Student: The target is a response regulator transcription factor from Pseudomonadota: MTCLICVVDDDASFRSAITSLLHSIGYTVAAFGSAEEFLDSGRVADTACLISDVQMSGMNGFELQTRLRENGQQLPIIFVAASPGEKAREQAVRSGALAFLGKPFSEDKLMSLLDQVDRDLRSG

The starting nanobody, numbered sequentially, is: EVKLVESGGGLVQPGGSLRLSCAASGSTLSLIFMGWYRQTPGKQRDLVADIWVTGDTGYGDSVKGRFTISRDNTKNTVYLQMNSLKPEDTAVYYCYGRNIYGQHYWGQGTQVTVSS

The predicted pose of the binder on its target:
Amino acid sequence: MTCLICVVDDDASFRSAITSLLHSIGYTVAAFGSAEEFLDSGRVADTACLISDVQMSGMNGFELQTRLRENGQQLPIIFVAASPGEKAREQAVRSGALAFLGKPFSEDKLMSLLDQVDRDLRSG
Amino acid sequence: EVKLVESGGGLVQPGGSLRLSCAASGSTLSLIFMGWYRQTPGKQRDLVADIWVTGDTGYGDSVKGRFTISRDNTKNTVYLQMNSLKPEDTAVYYCYGRNIYGQHYWGQGTQVTVSS
Repeated sequence: MTCLICVVDDDASFRSAITSLLHSIGYTVAAFGSAEEFLDSGRVADTACLISDVQMSGMNGFELQTRLRENGQQLPIIFVAASPGEKAREQAVRSGALAFLGKPFSEDKLMSLLDQVDRDLRSG
Repeated sequence: EVKLVESGGGLVQPGGSLRLSCAASGSTLSLIFMGWYRQTPGKQRDLVADIWVTGDTGYGDSVKGRFTISRDNTKNTVYLQMNSLKPEDTAVYYCYGRNIYGQHYWGQGTQVTVSS
């Protein structure tokens, strides 16, 4: 598995934990503390799937998605949120997100989702 | 080409139940988001229920507590259990699906009629 998964979340503990998990199951991972850092990274074009927190200071996850689309980049996004609500879920649905996960979420659920995404990307 | 095929519609008395099924064929891609919408003549399609591949669900206000959506990810199949049916539930019910590339699919619809 050589797909690059990018993680954007301003929580350093979450970034460390998810990076460790994804590495352990064979993904290449790059993690960023802000949407701006990700956008400036030079890694956007190489990203197979983005895991982004919705609730971040500065540019939030939905604003990040909008910025990516304005730049002609429509990459698959999994949104995560510590305090998920009905409005955020509706916005994730309208945005075409791959999933919307409340933190904390099951490691098995994330792994199953990414495995399905990886298979679909290889089929396409 | 991906095809969504609905089944399980029909005529039922008020207070009755029906179970709709929708199966996808013609693609190896997962439908990461699936749902049911309904439409009466001259109106826009209204959300009935939706479900992510993760199992997370949402419902329209008028059906909460009466309808239950579920899915079988291994078969790209979504189900709608409709209980305590009312005449207001009479409509054509459409299956909807979306893959990881944002491609959208609609079924041809199945009629549900709730009448005494």

Tutor: All structures and effects on binding here are computed predictions, not measurements.

Student: What does tyrosine in place of the binder's Arg98, in CDR3, do?

Tutor: It is predicted to strengthen binding greatly, and becomes the baseline. Like arginine, tyrosine lies against target Gly96 and hydrogen-bonds to the backbone of target Ala97. Binder Thr54 also gains contact with target Leu113. A rigid ring may suit this uncharged loop better, though the similar contacts leave the large gain unexplained.

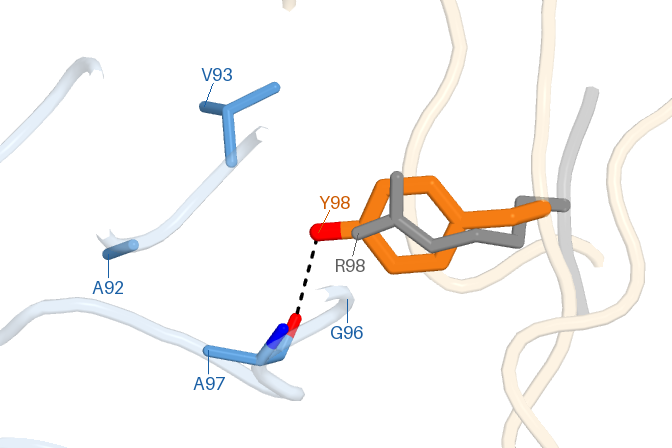
Tyrosine (orange) replaces Arg98 (gray) near target Val93, Gly96 and Ala97 (blue). Throughout, dashed lines are the polar contacts of just the one model drawn; the text counts only contacts that most of the models share.

Student: And threonine in place of that Tyr98?

Tutor: This candidate is predicted to be very damaging. Threonine still touches target Gly96 but loses the hydrogen bond to Ala97, probably because it is too short. The binder also loses contacts with target Ala92 and Leu121, despite gaining others.

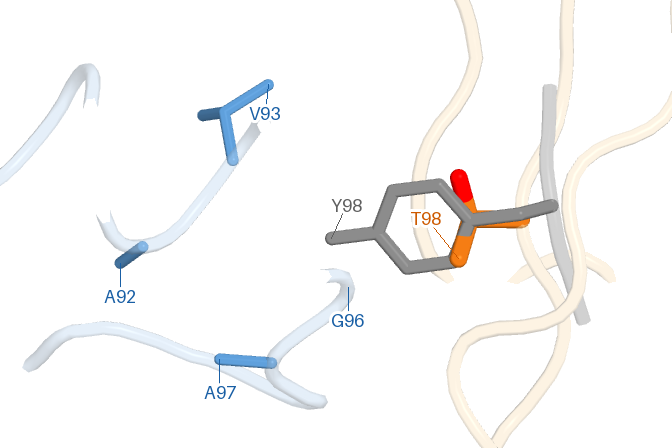
Threonine replaces Tyr98 near target Gly96 and Ala97.

Student: What about isoleucine in place of Leu29, threonine in place of Ser30, glycine in place of Thr54 and histidine in place of Tyr101?

Tutor: Together they are predicted to weaken binding sharply. CDR1 positions 29 and 30 lose their contacts with target Asp120, Gly54 hardly reaches target Leu113, and His101 gives up tyrosine's contacts with target Gln74 and Leu121. No single mutation can be blamed.

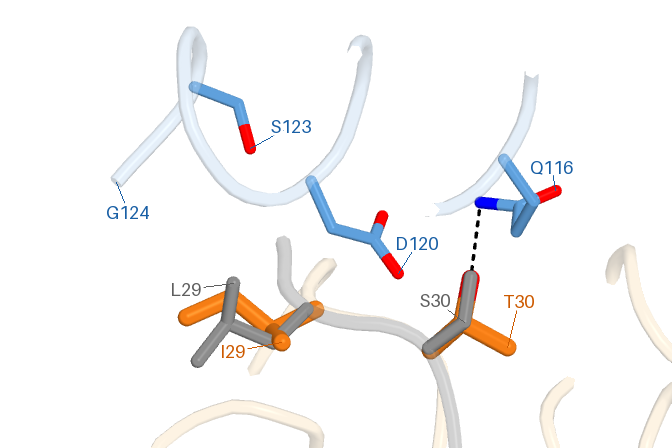
Threonine replaces Ser30 and isoleucine replaces Leu29 near target Gln116 and Asp120.

Student: Suppose we only put tyrosine in place of Leu29.

Tutor: That is predicted to be tolerated, with the baseline unchanged. The ring keeps leucine's contact with target Asp120 and extends to Gly124, apparently finding room but little benefit.

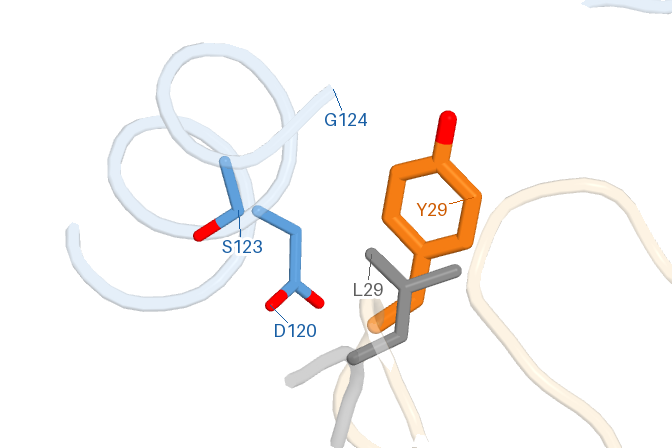
Tyrosine replaces Leu29 near target Asp120 and Gly124.

Student: How about methionine in place of Thr28, arginine in place of Leu29, glutamate in place of Thr57 and phenylalanine in place of Ile100?

Tutor: The combination is predicted to be highly damaging. Met28 and Arg29 make no lasting contact, Glu57 only grazes target Arg89, and Phe100 trades target Leu121 for Val117. Binder Ser30 loses its hydrogen bonds to target Gln116 and Asp120. A loosened CDR1 may matter, but the effects are inseparable.

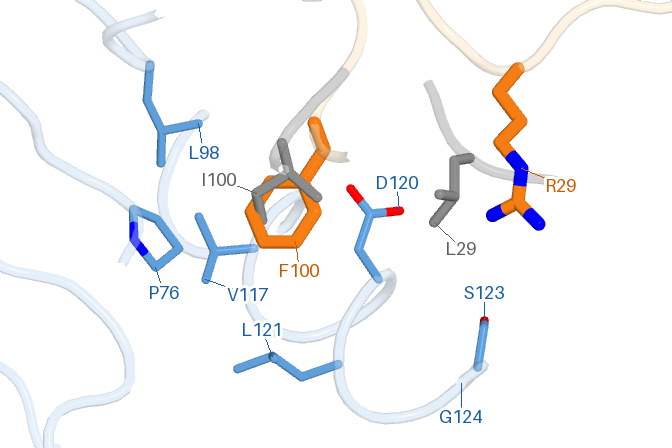
Phenylalanine replaces Ile100 and arginine replaces Leu29 near target Leu98, Val117, Asp120 and Leu121.

Student: And threonine in place of Gly58, in CDR2?

Tutor: It is predicted to weaken binding substantially. Threonine hydrogen-bonds to target Arg89, which glycine only brushes, but binder Trp52 loses target Ala92 and binder Ile100 loses target Leu121. Perhaps the branched side chain shifts how the binder sits.

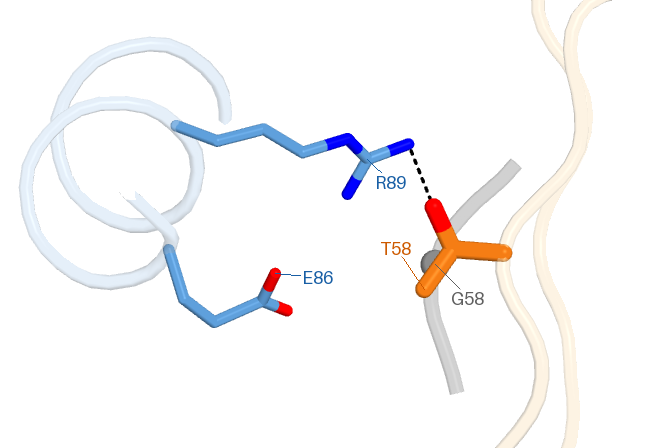
Threonine replaces Gly58 near target Glu86 and Arg89.

Student: What happens with glutamate in place of Trp52?

Tutor: The prediction is that binding weakens greatly, and the binder can no longer be placed reliably. This CDR2 tryptophan covers target Arg89, Ala92, Val93, Leu98, Ala99 and Phe100. A smaller, charged side chain probably suits that mostly nonpolar patch poorly.

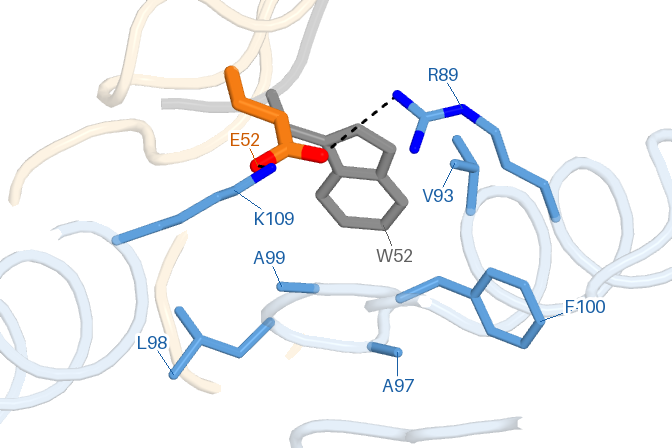
Glutamate replaces Trp52 near target Arg89, Val93, Leu98 and Phe100.

Student: What about leucine in place of Ile100, in CDR3?

Tutor: That is predicted to be very damaging. Leucine keeps target Pro76, Asp120 and Leu121 but loses Leu98, and binder Trp52 loses target Ala92. The two side chains are isomers, so shape seems to matter beyond hydrophobicity.

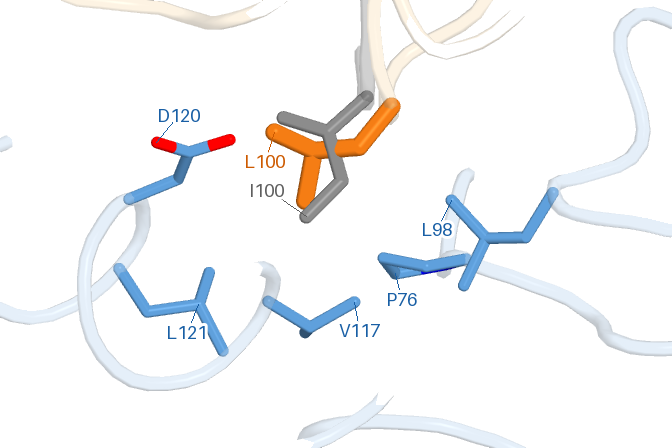
Leucine replaces Ile100 near target Pro76, Leu98 and Leu121.

Student: Take leucine in place of Phe33, methionine in place of Trp52, isoleucine in place of Val53 and serine in place of Gly58.

Tutor: This set is predicted to weaken binding severely, leaving no dependable bound arrangement. It removes both binder rings that touch target Val93. That may be the cause, but no mutation is isolated here.

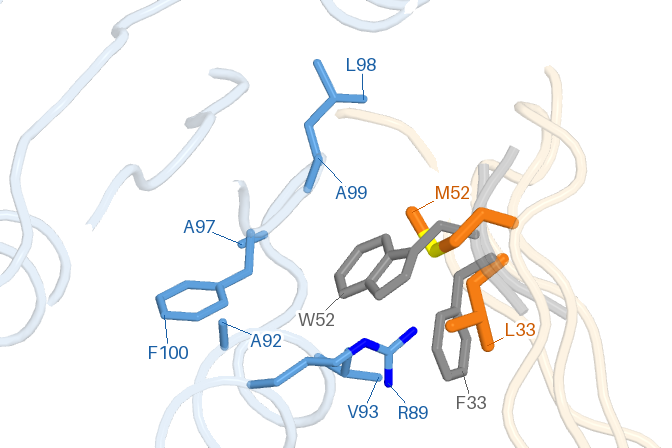
Methionine replaces Trp52 and leucine replaces Phe33 near target Val93 and Leu98.

Student: And isoleucine in place of Val53 alone?

Tutor: It is predicted to be tolerated, and the baseline stays. Valine skims target Leu113, while the longer isoleucine rests against target Gln116, to no evident advantage.

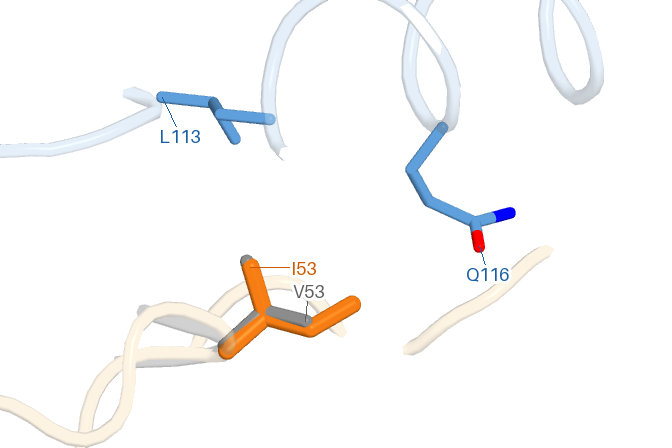
Isoleucine replaces Val53 near target Leu113 and Gln116.

Student: What does glutamine in place of Asp50 do?

Tutor: It is predicted to be highly damaging, and the binder's position becomes uncertain. This CDR2 aspartate forms a salt bridge with target Arg89. Neutral glutamine cannot, which suggests the charge pair helps anchor the complex.

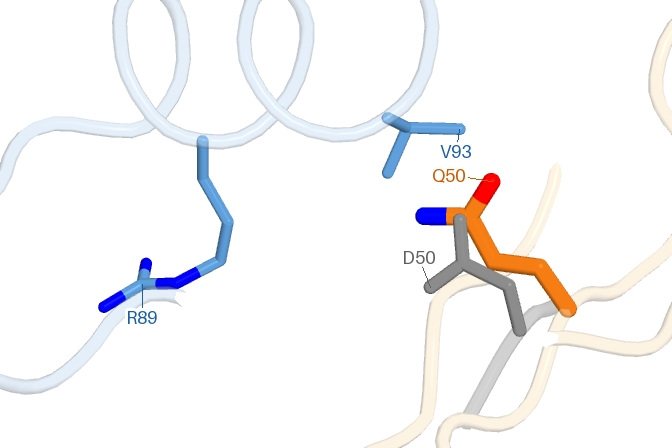
Glutamine replaces Asp50 near target Arg89 and Val93.

Student: How about tyrosine in place of Ile32, in CDR1?

Tutor: This mutation is predicted to be advantageous, and joins the baseline. Isoleucine touches only target Leu98. Tyrosine also reaches target Leu113, Gln116, Val117 and Asp120, hydrogen-bonding to Asp120 and the backbone of Gln116 and Val117. Its ring and hydroxyl seem to match this partly nonpolar helix face, although binder Tyr101 loses target Leu121.

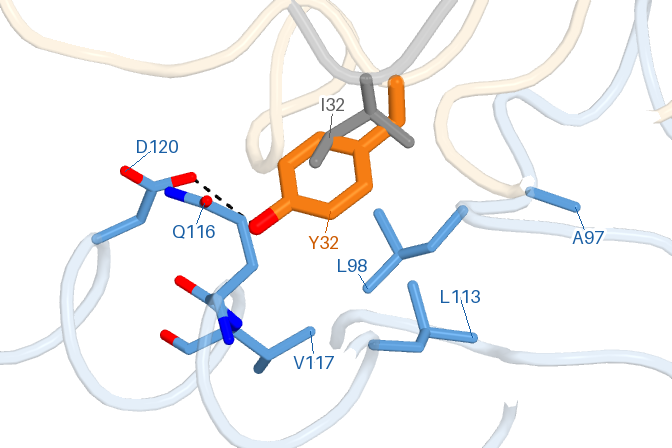
Tyrosine replaces Ile32 near target Leu98, Leu113, Gln116, Val117 and Asp120.

Student: And serine in place of Gly58?

Tutor: It is predicted to be tolerated, without displacing the baseline. Serine only brushes target Glu86 and Arg89. Given threonine's result, this position seems to accept a small, unbranched residue.

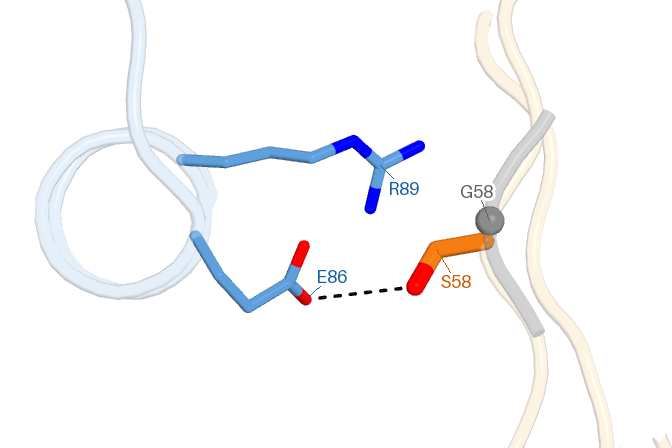
Serine replaces Gly58 near target Glu86 and Arg89.

Student: What about leucine in place of Phe33, phenylalanine in place of Trp52, isoleucine in place of Val53 and alanine in place of Gly102?

Tutor: Together they are predicted to strengthen binding, and all enter the baseline. Leu33 keeps target Val93, and Phe52 covers most of tryptophan's patch, missing Ala92 and Ala97. Ile53 and Ala102 make only glancing contact, while binder framework Lys64 gains a salt bridge with target Glu86. No one mutation earns the credit. Still, Leu33 and Ile53 also appear in the Met52 candidate, hinting that its problem is the missing ring at 52.

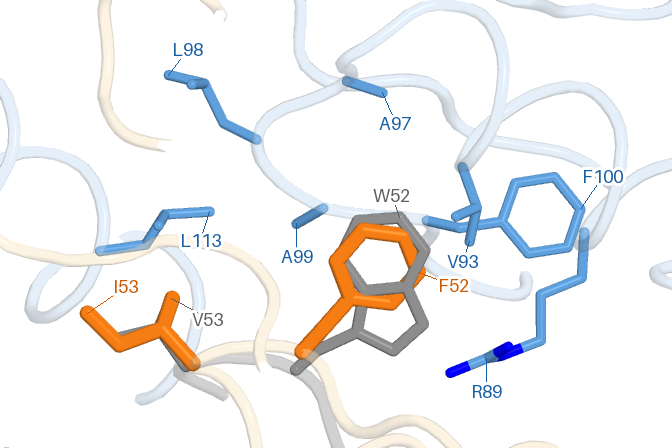
Phenylalanine replaces Trp52 and isoleucine replaces Val53 near target Val93, Leu98, Phe100 and Leu113.

Student: And tyrosine in place of that Phe52?

Tutor: The mutation is predicted to be tolerated, so the baseline keeps phenylalanine. Tyrosine adds a hydrogen bond to the backbone of target Val93 but loses contact with target Phe100. Either ring appears to serve.

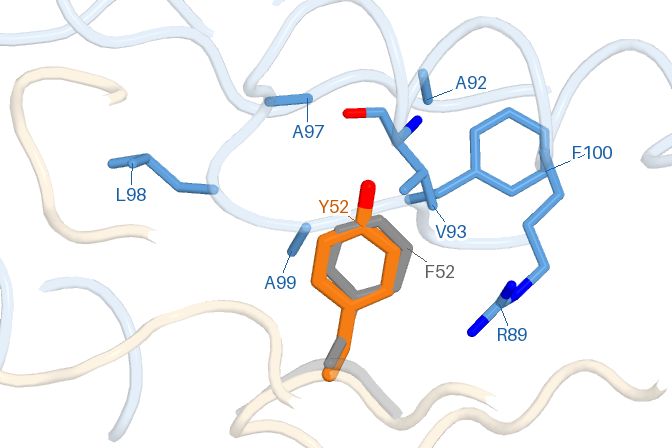
Tyrosine replaces Phe52 near target Val93 and Phe100.

Student: What happens with glutamate in place of Tyr32?

Tutor: It is predicted to weaken binding greatly. Of tyrosine's contacts, only target Leu98 remains. Glutamate also brings a negative charge close to target Asp120, so repulsion probably compounds the lost packing and hydrogen bonds.

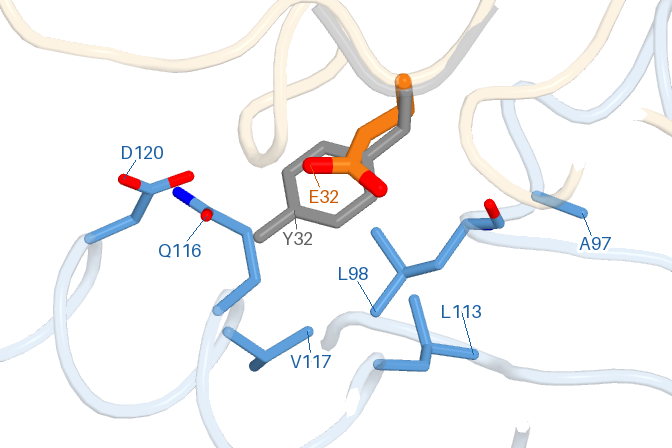
Glutamate replaces Tyr32 near target Leu98, Val117 and Asp120.

Student: Which design is best overall?

Tutor: The one carrying Tyr32, Leu33, Phe52, Ile53, Tyr98 and Ala102, which is predicted to bind far more strongly than the start: EVKLVESGGGLVQPGGSLRLSCAASGSTLSLYLMGWYRQTPGKQRDLVADIFITGDTGYGDSVKGRFTISRDNTKNTVYLQMNSLKPEDTAVYYCYGYNIYAQHYWGQGTQVTVSS

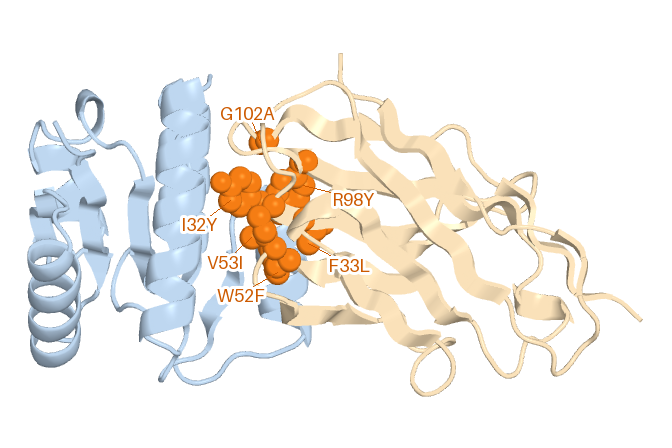
The final complex shows the target in pale blue, the binder in pale orange and the changed side chains as orange spheres.

Student: So what does this target want from a binder?

Tutor: The predictions favor an aromatic ring at binder position 52 over target Val93, Leu98 and Ala99, with binder Asp50 and Asp56 pairing with target Arg89. They favor tyrosine at 32 against the helix bearing target Val117 and Asp120, where binder Ser30 also hydrogen-bonds. In CDR3, they prefer tyrosine at 98, reaching the backbone of target Ala97, and isoleucine at 100 against target Leu98 and Leu121.

Binder positions 29 and 53 allow some variation, while 58 does best with glycine or serine. The predictions argue against glutamate at 32 or 52, glutamine at 50, threonine at 58 or 98, and leucine at 100.